The target is an RNA-binding protein from Marinifilaceae.

Target sequence: MRRSNTKKIDELIRQVLKENNLDGRLKEYELVNSWEKVIGKSVANATTEIYIRNRKLFVKVRSSVIRNELIMIREGLIRALNREAQANIIDDIVVR

Starting minibinder sequence: PSREELEEFRRRIERELEEDAEEFIRELEREGGLSDEEVKRKARRFARRIVKKYFARAGGDPKKGKVVVRVLIKFIIRLLRRVFEEFMQ

Co-folded model of the target and the binder:
Amino acid sequence: MRRSNTKKIDELIRQVLKENNLDGRLKEYELVNSWEKVIGKSVANATTEIYIRNRKLFVKVRSSVIRNELIMIREGLIRALNREAQANIIDDIVVR
Amino acid sequence: PSREELEEFRRRIERELEEDAEEFIRELEREGGLSDEEVKRKARRFARRIVKKYFARAGGDPKKGKVVVRVLIKFIIRLLRRVFEEFMQ
């Protein structure tokens, strides 16, 4: 009886957290907040916009040189950022 | 934002969530006689509403977004347990 009620509330909690994608959203913010750690302060300071949409990390930078460098190392960045988030959150980086 | 600004943002969000929770609880009390399924449906709808409301408050700031999601997870767990204890069999 008590165990059955505990299972019912735990399942409702799990359902609500999942249907609002709160675990996924937490990992997305952890990924974005790790940008400076992964890319370094110089590039982070040149970054004017950074967000995730549809499993893509969108990054806007002030310098065309930095933009080209990010494009060249994109695959390694995807792996490093997902590693920091401990999940496969993004599958692409779009540099603007 | 500074650590101090993020802490003030967190405290403000927590205070507003407490107010939202009390209003939701009063709504459940006013209706009375709700089945377990009706209570669950209302709680799920309430959770969706506050997630949308408070993510809008982060304004695209990833540090504020992390604060909001952490606060919401803790709040939803506590709220659902309270709703279960007070309104469900």

However plausible, the structures and binding effects described here are computed predictions, not measurements.

## Candidate 1: V51T

The swap V51T, in binder helix 2, leaves computed binding level with the starting design, which remains the reference. Valine rests against target Asn20 and Leu22, whereas the similarly sized but more polar threonine keeps only Asn20. The Leu22 contact appears dispensable here.

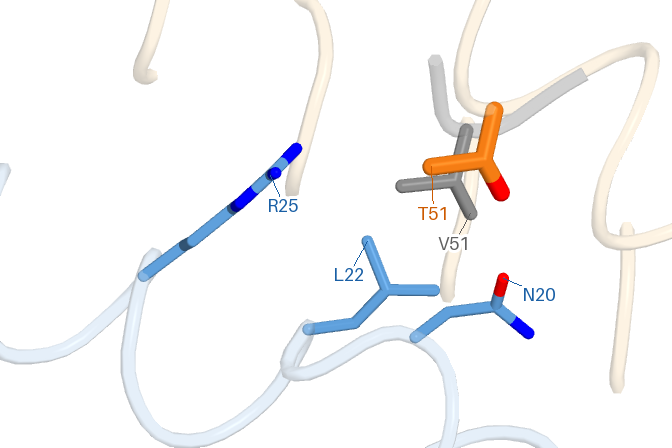
V51T, with the old side chain in gray, the new one in orange, and target Asn20, Leu22 and Arg25 in blue. Here and below, any dashes link polar atoms that lie close in one sampled model; the text counts only contacts that most of the models share.

## Candidate 2: L80W

Computed binding holds steady with L80W in helix 3. Tryptophan covers the same hydrophobic patch as leucine, formed by target Leu12, Ile13 and Val16. The site seems to accommodate a large ring without rewarding it, and the reference keeps leucine.

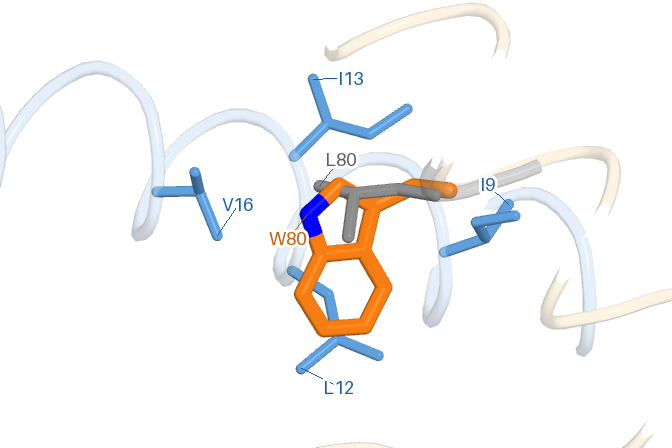
L80W beside target Ile9, Leu12, Ile13 and Val16.

## Candidate 3: A47F

A47F, in helix 2, makes no appreciable difference to computed binding. Alanine only grazes target Val16 and Asn20, while phenylalanine settles against Val16. Nearby, binder Arg44 trades packing on target Leu12 for packing on Glu19. The swap is not retained.

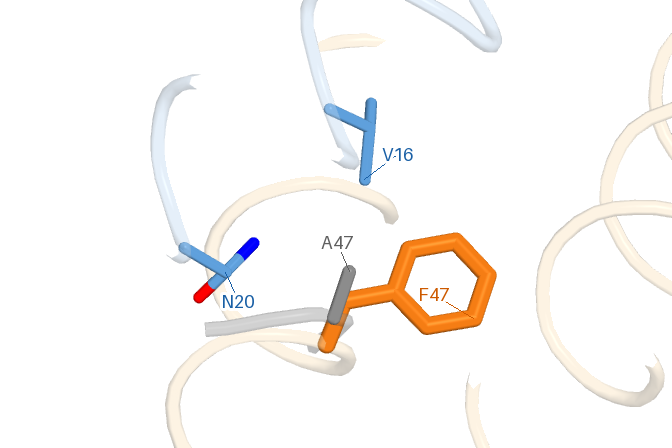
A47F with target Val16 and Asn20.

## Candidate 4: L80F/R81K

With L80F/R81K in helix 3, computed binding is essentially unchanged. Phenylalanine keeps target Ile13 and Val16 but loses Leu12. Lysine merely brushes target Ile9, Asp10 and Ile13, where arginine lies firmly against Ile13. A new hydrogen bond from binder Arg44 to target Gln15 may help offset these losses. The reference stands.

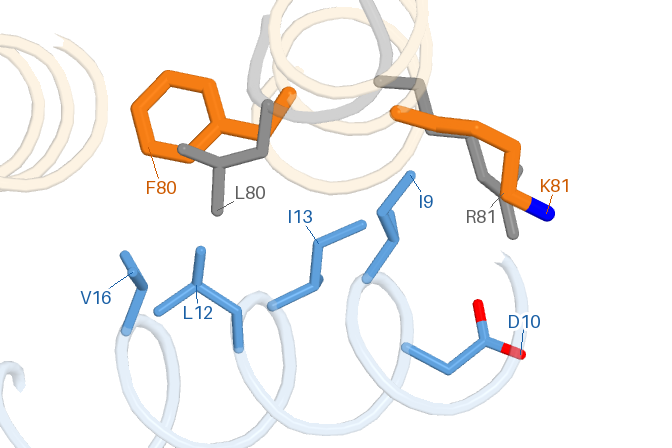
L80F/R81K among target Ile9, Asp10, Leu12, Ile13 and Val16.

## Candidate 5: R44E

Reversing a helix 2 charge with R44E leaves computed binding about the same. Arginine contacts target Leu12 and forms a salt bridge with Glu19; glutamate gives up both and puts a like charge near Glu19. Added packing by binder Ile77 and Phe84 may compensate, or the bridge may contribute little. Arginine stays.

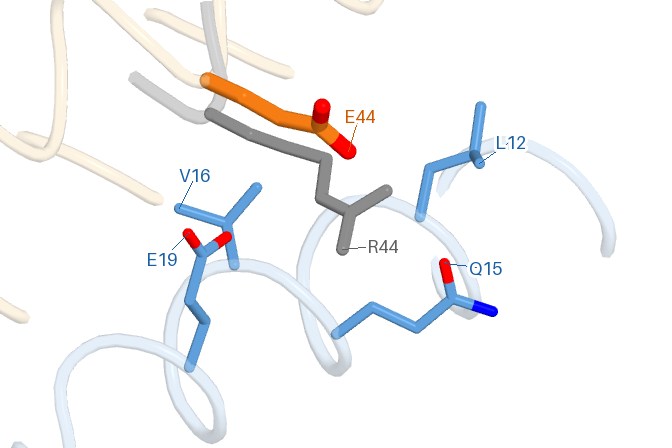
R44E near target Leu12, Gln15, Val16 and Glu19.

## Candidate 6: V69M

Computed binding goes down with V69M in helix 3, and the swap is discarded. Valine nestles against target Leu22, Arg25 and Leu26, but methionine retains only Arg25. Losing the leucines suggests that a compact, branched side chain fits this spot better than a long, flexible one.

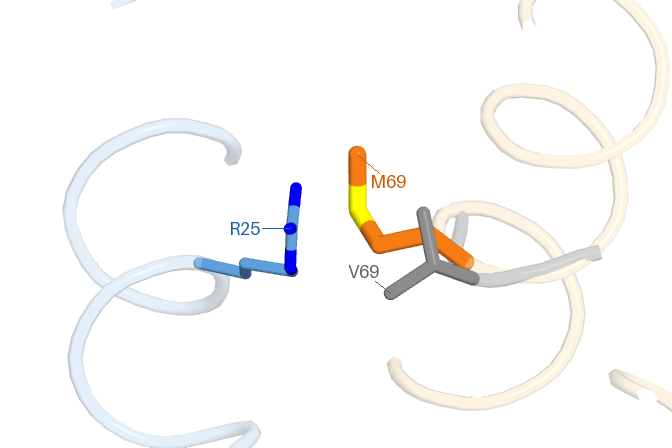
V69M and target Arg25, with the old binder superimposed on the new pose.

## Candidate 7: I77M

I77M, also in helix 3, has little effect on computed binding. Isoleucine sits against target Ile13, which methionine scarcely reaches, while binder Ile76 picks up target Val16. Looser packing at position 77 seems tolerable, and the reference is unchanged.

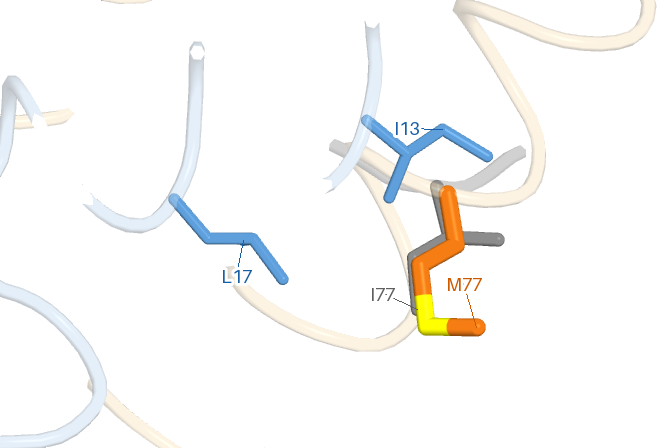
I77M alongside target Ile13 and Leu17.

## Candidate 8: I76T/F84H

The helix 3 pair I76T/F84H sends computed binding up and becomes the reference. Threonine loses isoleucine's contact with target Leu17 and only skims Val16. Histidine, like phenylalanine, lies against target Asn5 and Ile9, and binder Arg44 gains packing with target Gln15. A polar ring may suit the Asn5 amide, but the contacts do not clearly explain the gain, and neither swap can be credited alone.

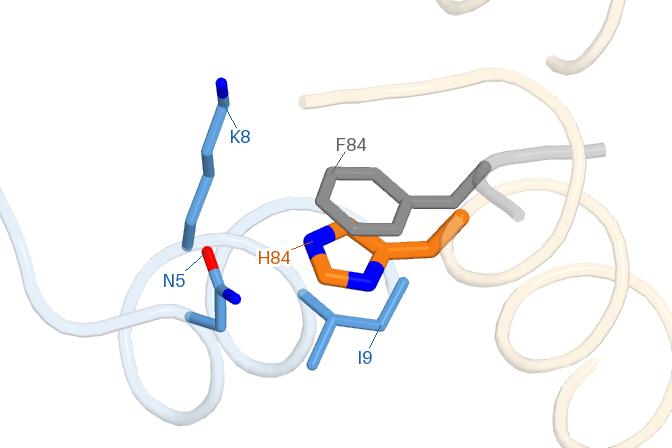
F84H with target Asn5, Lys8 and Ile9.

## Candidate 9: I73K

Against the new reference, I73K in helix 3 leaves computed binding flat. Isoleucine spans target Leu17, Leu22 and Leu26; lysine keeps Leu17 and forms a salt bridge with Asp23. The charge pair plausibly makes up for the lost hydrophobic packing. Isoleucine is retained.

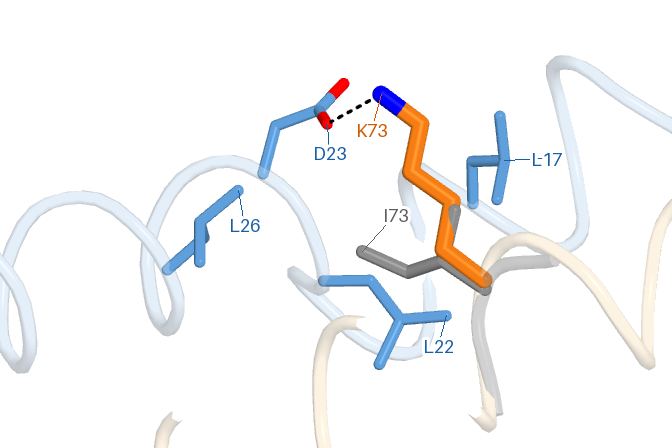
I73K amid target Leu17, Leu22, Asp23 and Leu26.

## Candidate 10: F55L

Computed binding goes up with F55L in helix 2, and the swap joins the reference. Phenylalanine contacts target Leu22 and Arg25, whereas leucine meets only Arg25. A smaller aliphatic side chain might let the helices sit together more comfortably, although no new contact accounts for the rise.

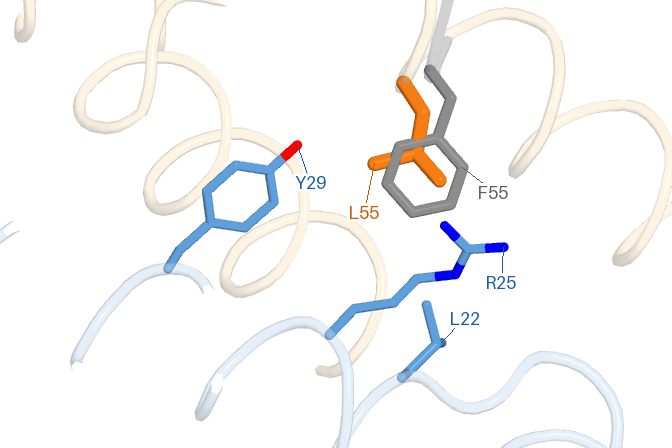
F55L next to target Leu22, Arg25 and Tyr29.

## Candidate 11: A47E/I73L

A47E/I73L, spanning helices 2 and 3, produces no clear shift in computed binding. Glutamate reaches target Val16 more fully than alanine, presumably through its methylene groups. At position 73, leucine keeps target Leu22 but loses Leu17. The effects could be small or could cancel, and neither swap is kept.

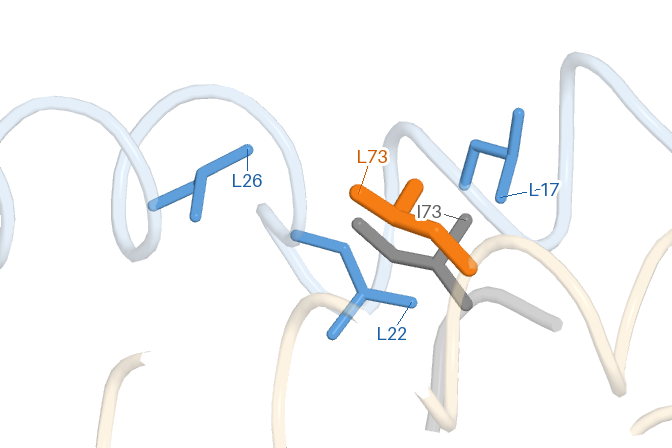
I73L with target Leu17, Leu22 and Leu26.

## Candidate 12: L80S

L80S brings computed binding down, so leucine stays. In place of leucine's packing against target Leu12, Ile13 and Val16, serine touches Ile9 and Ile13. Binder Ile77 also loses target Ile13, and a salt bridge between binder Asp36 and target Lys8 disappears. Since aromatic replacements are tolerated, serine is probably too small and polar to cover this patch.

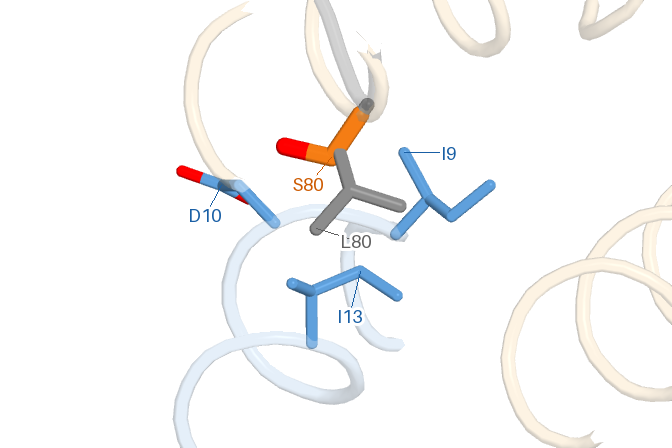
L80S near target Ile9, Asp10 and Ile13, with the old binder overlaid on the new pose.

## Candidate 13: V51Q/K63H

When V51Q/K63H alters helices 2 and 3, computed binding goes down. Glutamine preserves valine's contacts with target Asn20 and Leu22 and adds a hydrogen bond to the Asn20 backbone. Histidine rests on target Asn33, which lysine hardly meets. These apparent gains do not explain the decline, which cannot be assigned to either swap. Both are dropped.

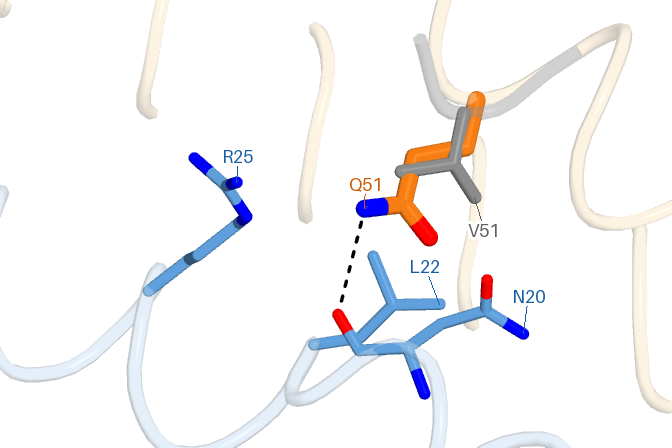
V51Q beside target Asn20, Leu22 and Arg25.

## Candidate 14: K66L

K66L, in helix 3, moves computed binding up and is carried into the reference. Lysine lies along target Tyr29 and Glu30, while leucine contacts Tyr29 and Asn33. Binder Arg70 now forms a salt bridge with target Glu30, although binder Val69 loses target Leu22. Leucine may offer the tyrosine ring a better nonpolar partner while leaving Glu30 available to the arginine.

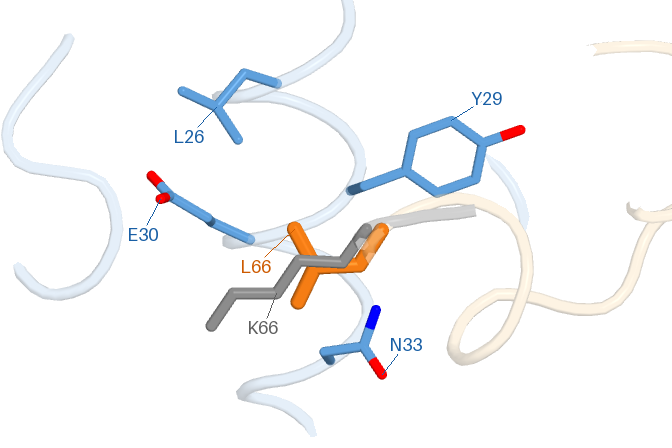
K66L among target Leu26, Tyr29, Glu30 and Asn33.

## Candidate 15: A47V

Computed binding stays level with A47V, which is not adopted. Valine turns alanine's glancing contact with target Val16 into packing, while binder Arg44 loses target Leu12 and gains a hydrogen bond to Gln15. As with phenylalanine, filling this space brings no evident net benefit.

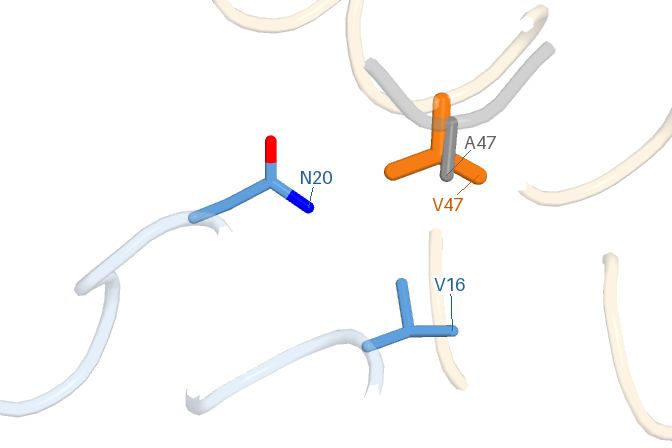
A47V alongside target Val16 and Asn20.

## Candidate 16: Q89M

At the binder's C-terminal tail, Q89M leaves computed binding much as it is. Glutamine lightly brushes target Asn5 and Lys8, and methionine only grazes Asn5. The position is probably too peripheral to matter, and the reference keeps glutamine.

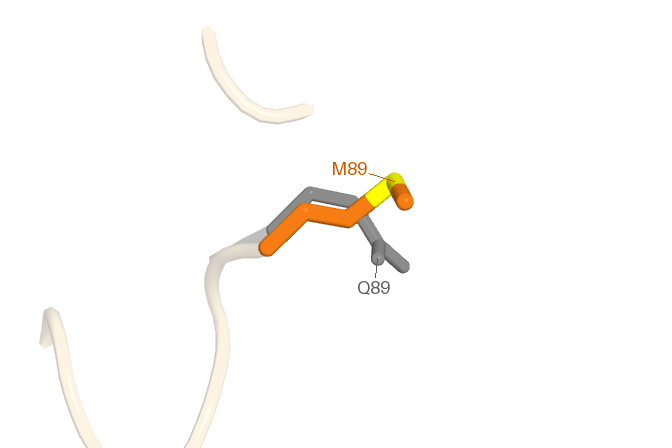
Q89M, with no target residue near enough to be drawn.

## Resulting design and target preferences

Candidate 14 is the best design overall. It carries F55L/K66L/I76T/F84H, its computed binding is far above that of the start, and its interface is predicted with confidence.

Final sequence: PSREELEEFRRRIERELEEDAEEFIRELEREGGLSDEEVKRKARRFARRIVKKYLARAGGDPKKGLVVVRVLIKFTIRLLRRVHEEFMQ

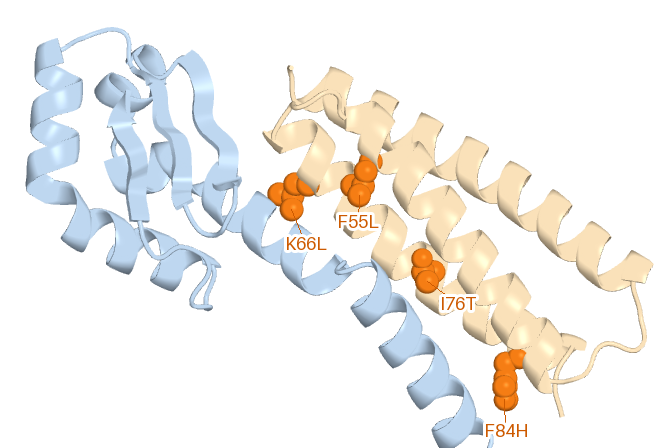
The final complex, with the target in pale blue, the binder in pale orange and side chains that differ from the start as orange spheres.

The predictions favor a binder whose helices 2 and 3 cover the target's helical hydrophobic surface. Binder position 80 needs a substantial nonpolar side chain over target Ile13 and Val16, and leucine is sufficient. Compact Val69 suits the region around target Leu26, while binder Val51, Leu72 and Ile73 gather around target Leu22. Position 73 also tolerates a lysine that reaches target Asp23.

Toward the ends of the interface, the predictions favor leucine at binder positions 55 and 66, facing target Arg25 and Tyr29 respectively. Binder Thr76 and His84 are supported only as a pair. Binder Arg44 and Arg48 bridge to target Glu19, and binder Arg70 to target Glu30, although the charge at 44 appears dispensable.

The changes to avoid are a small polar residue at 80, methionine at 69 and the V51Q/K63H combination. Extra bulk at 47 or 80 is accommodated but brings no predicted gain in binding.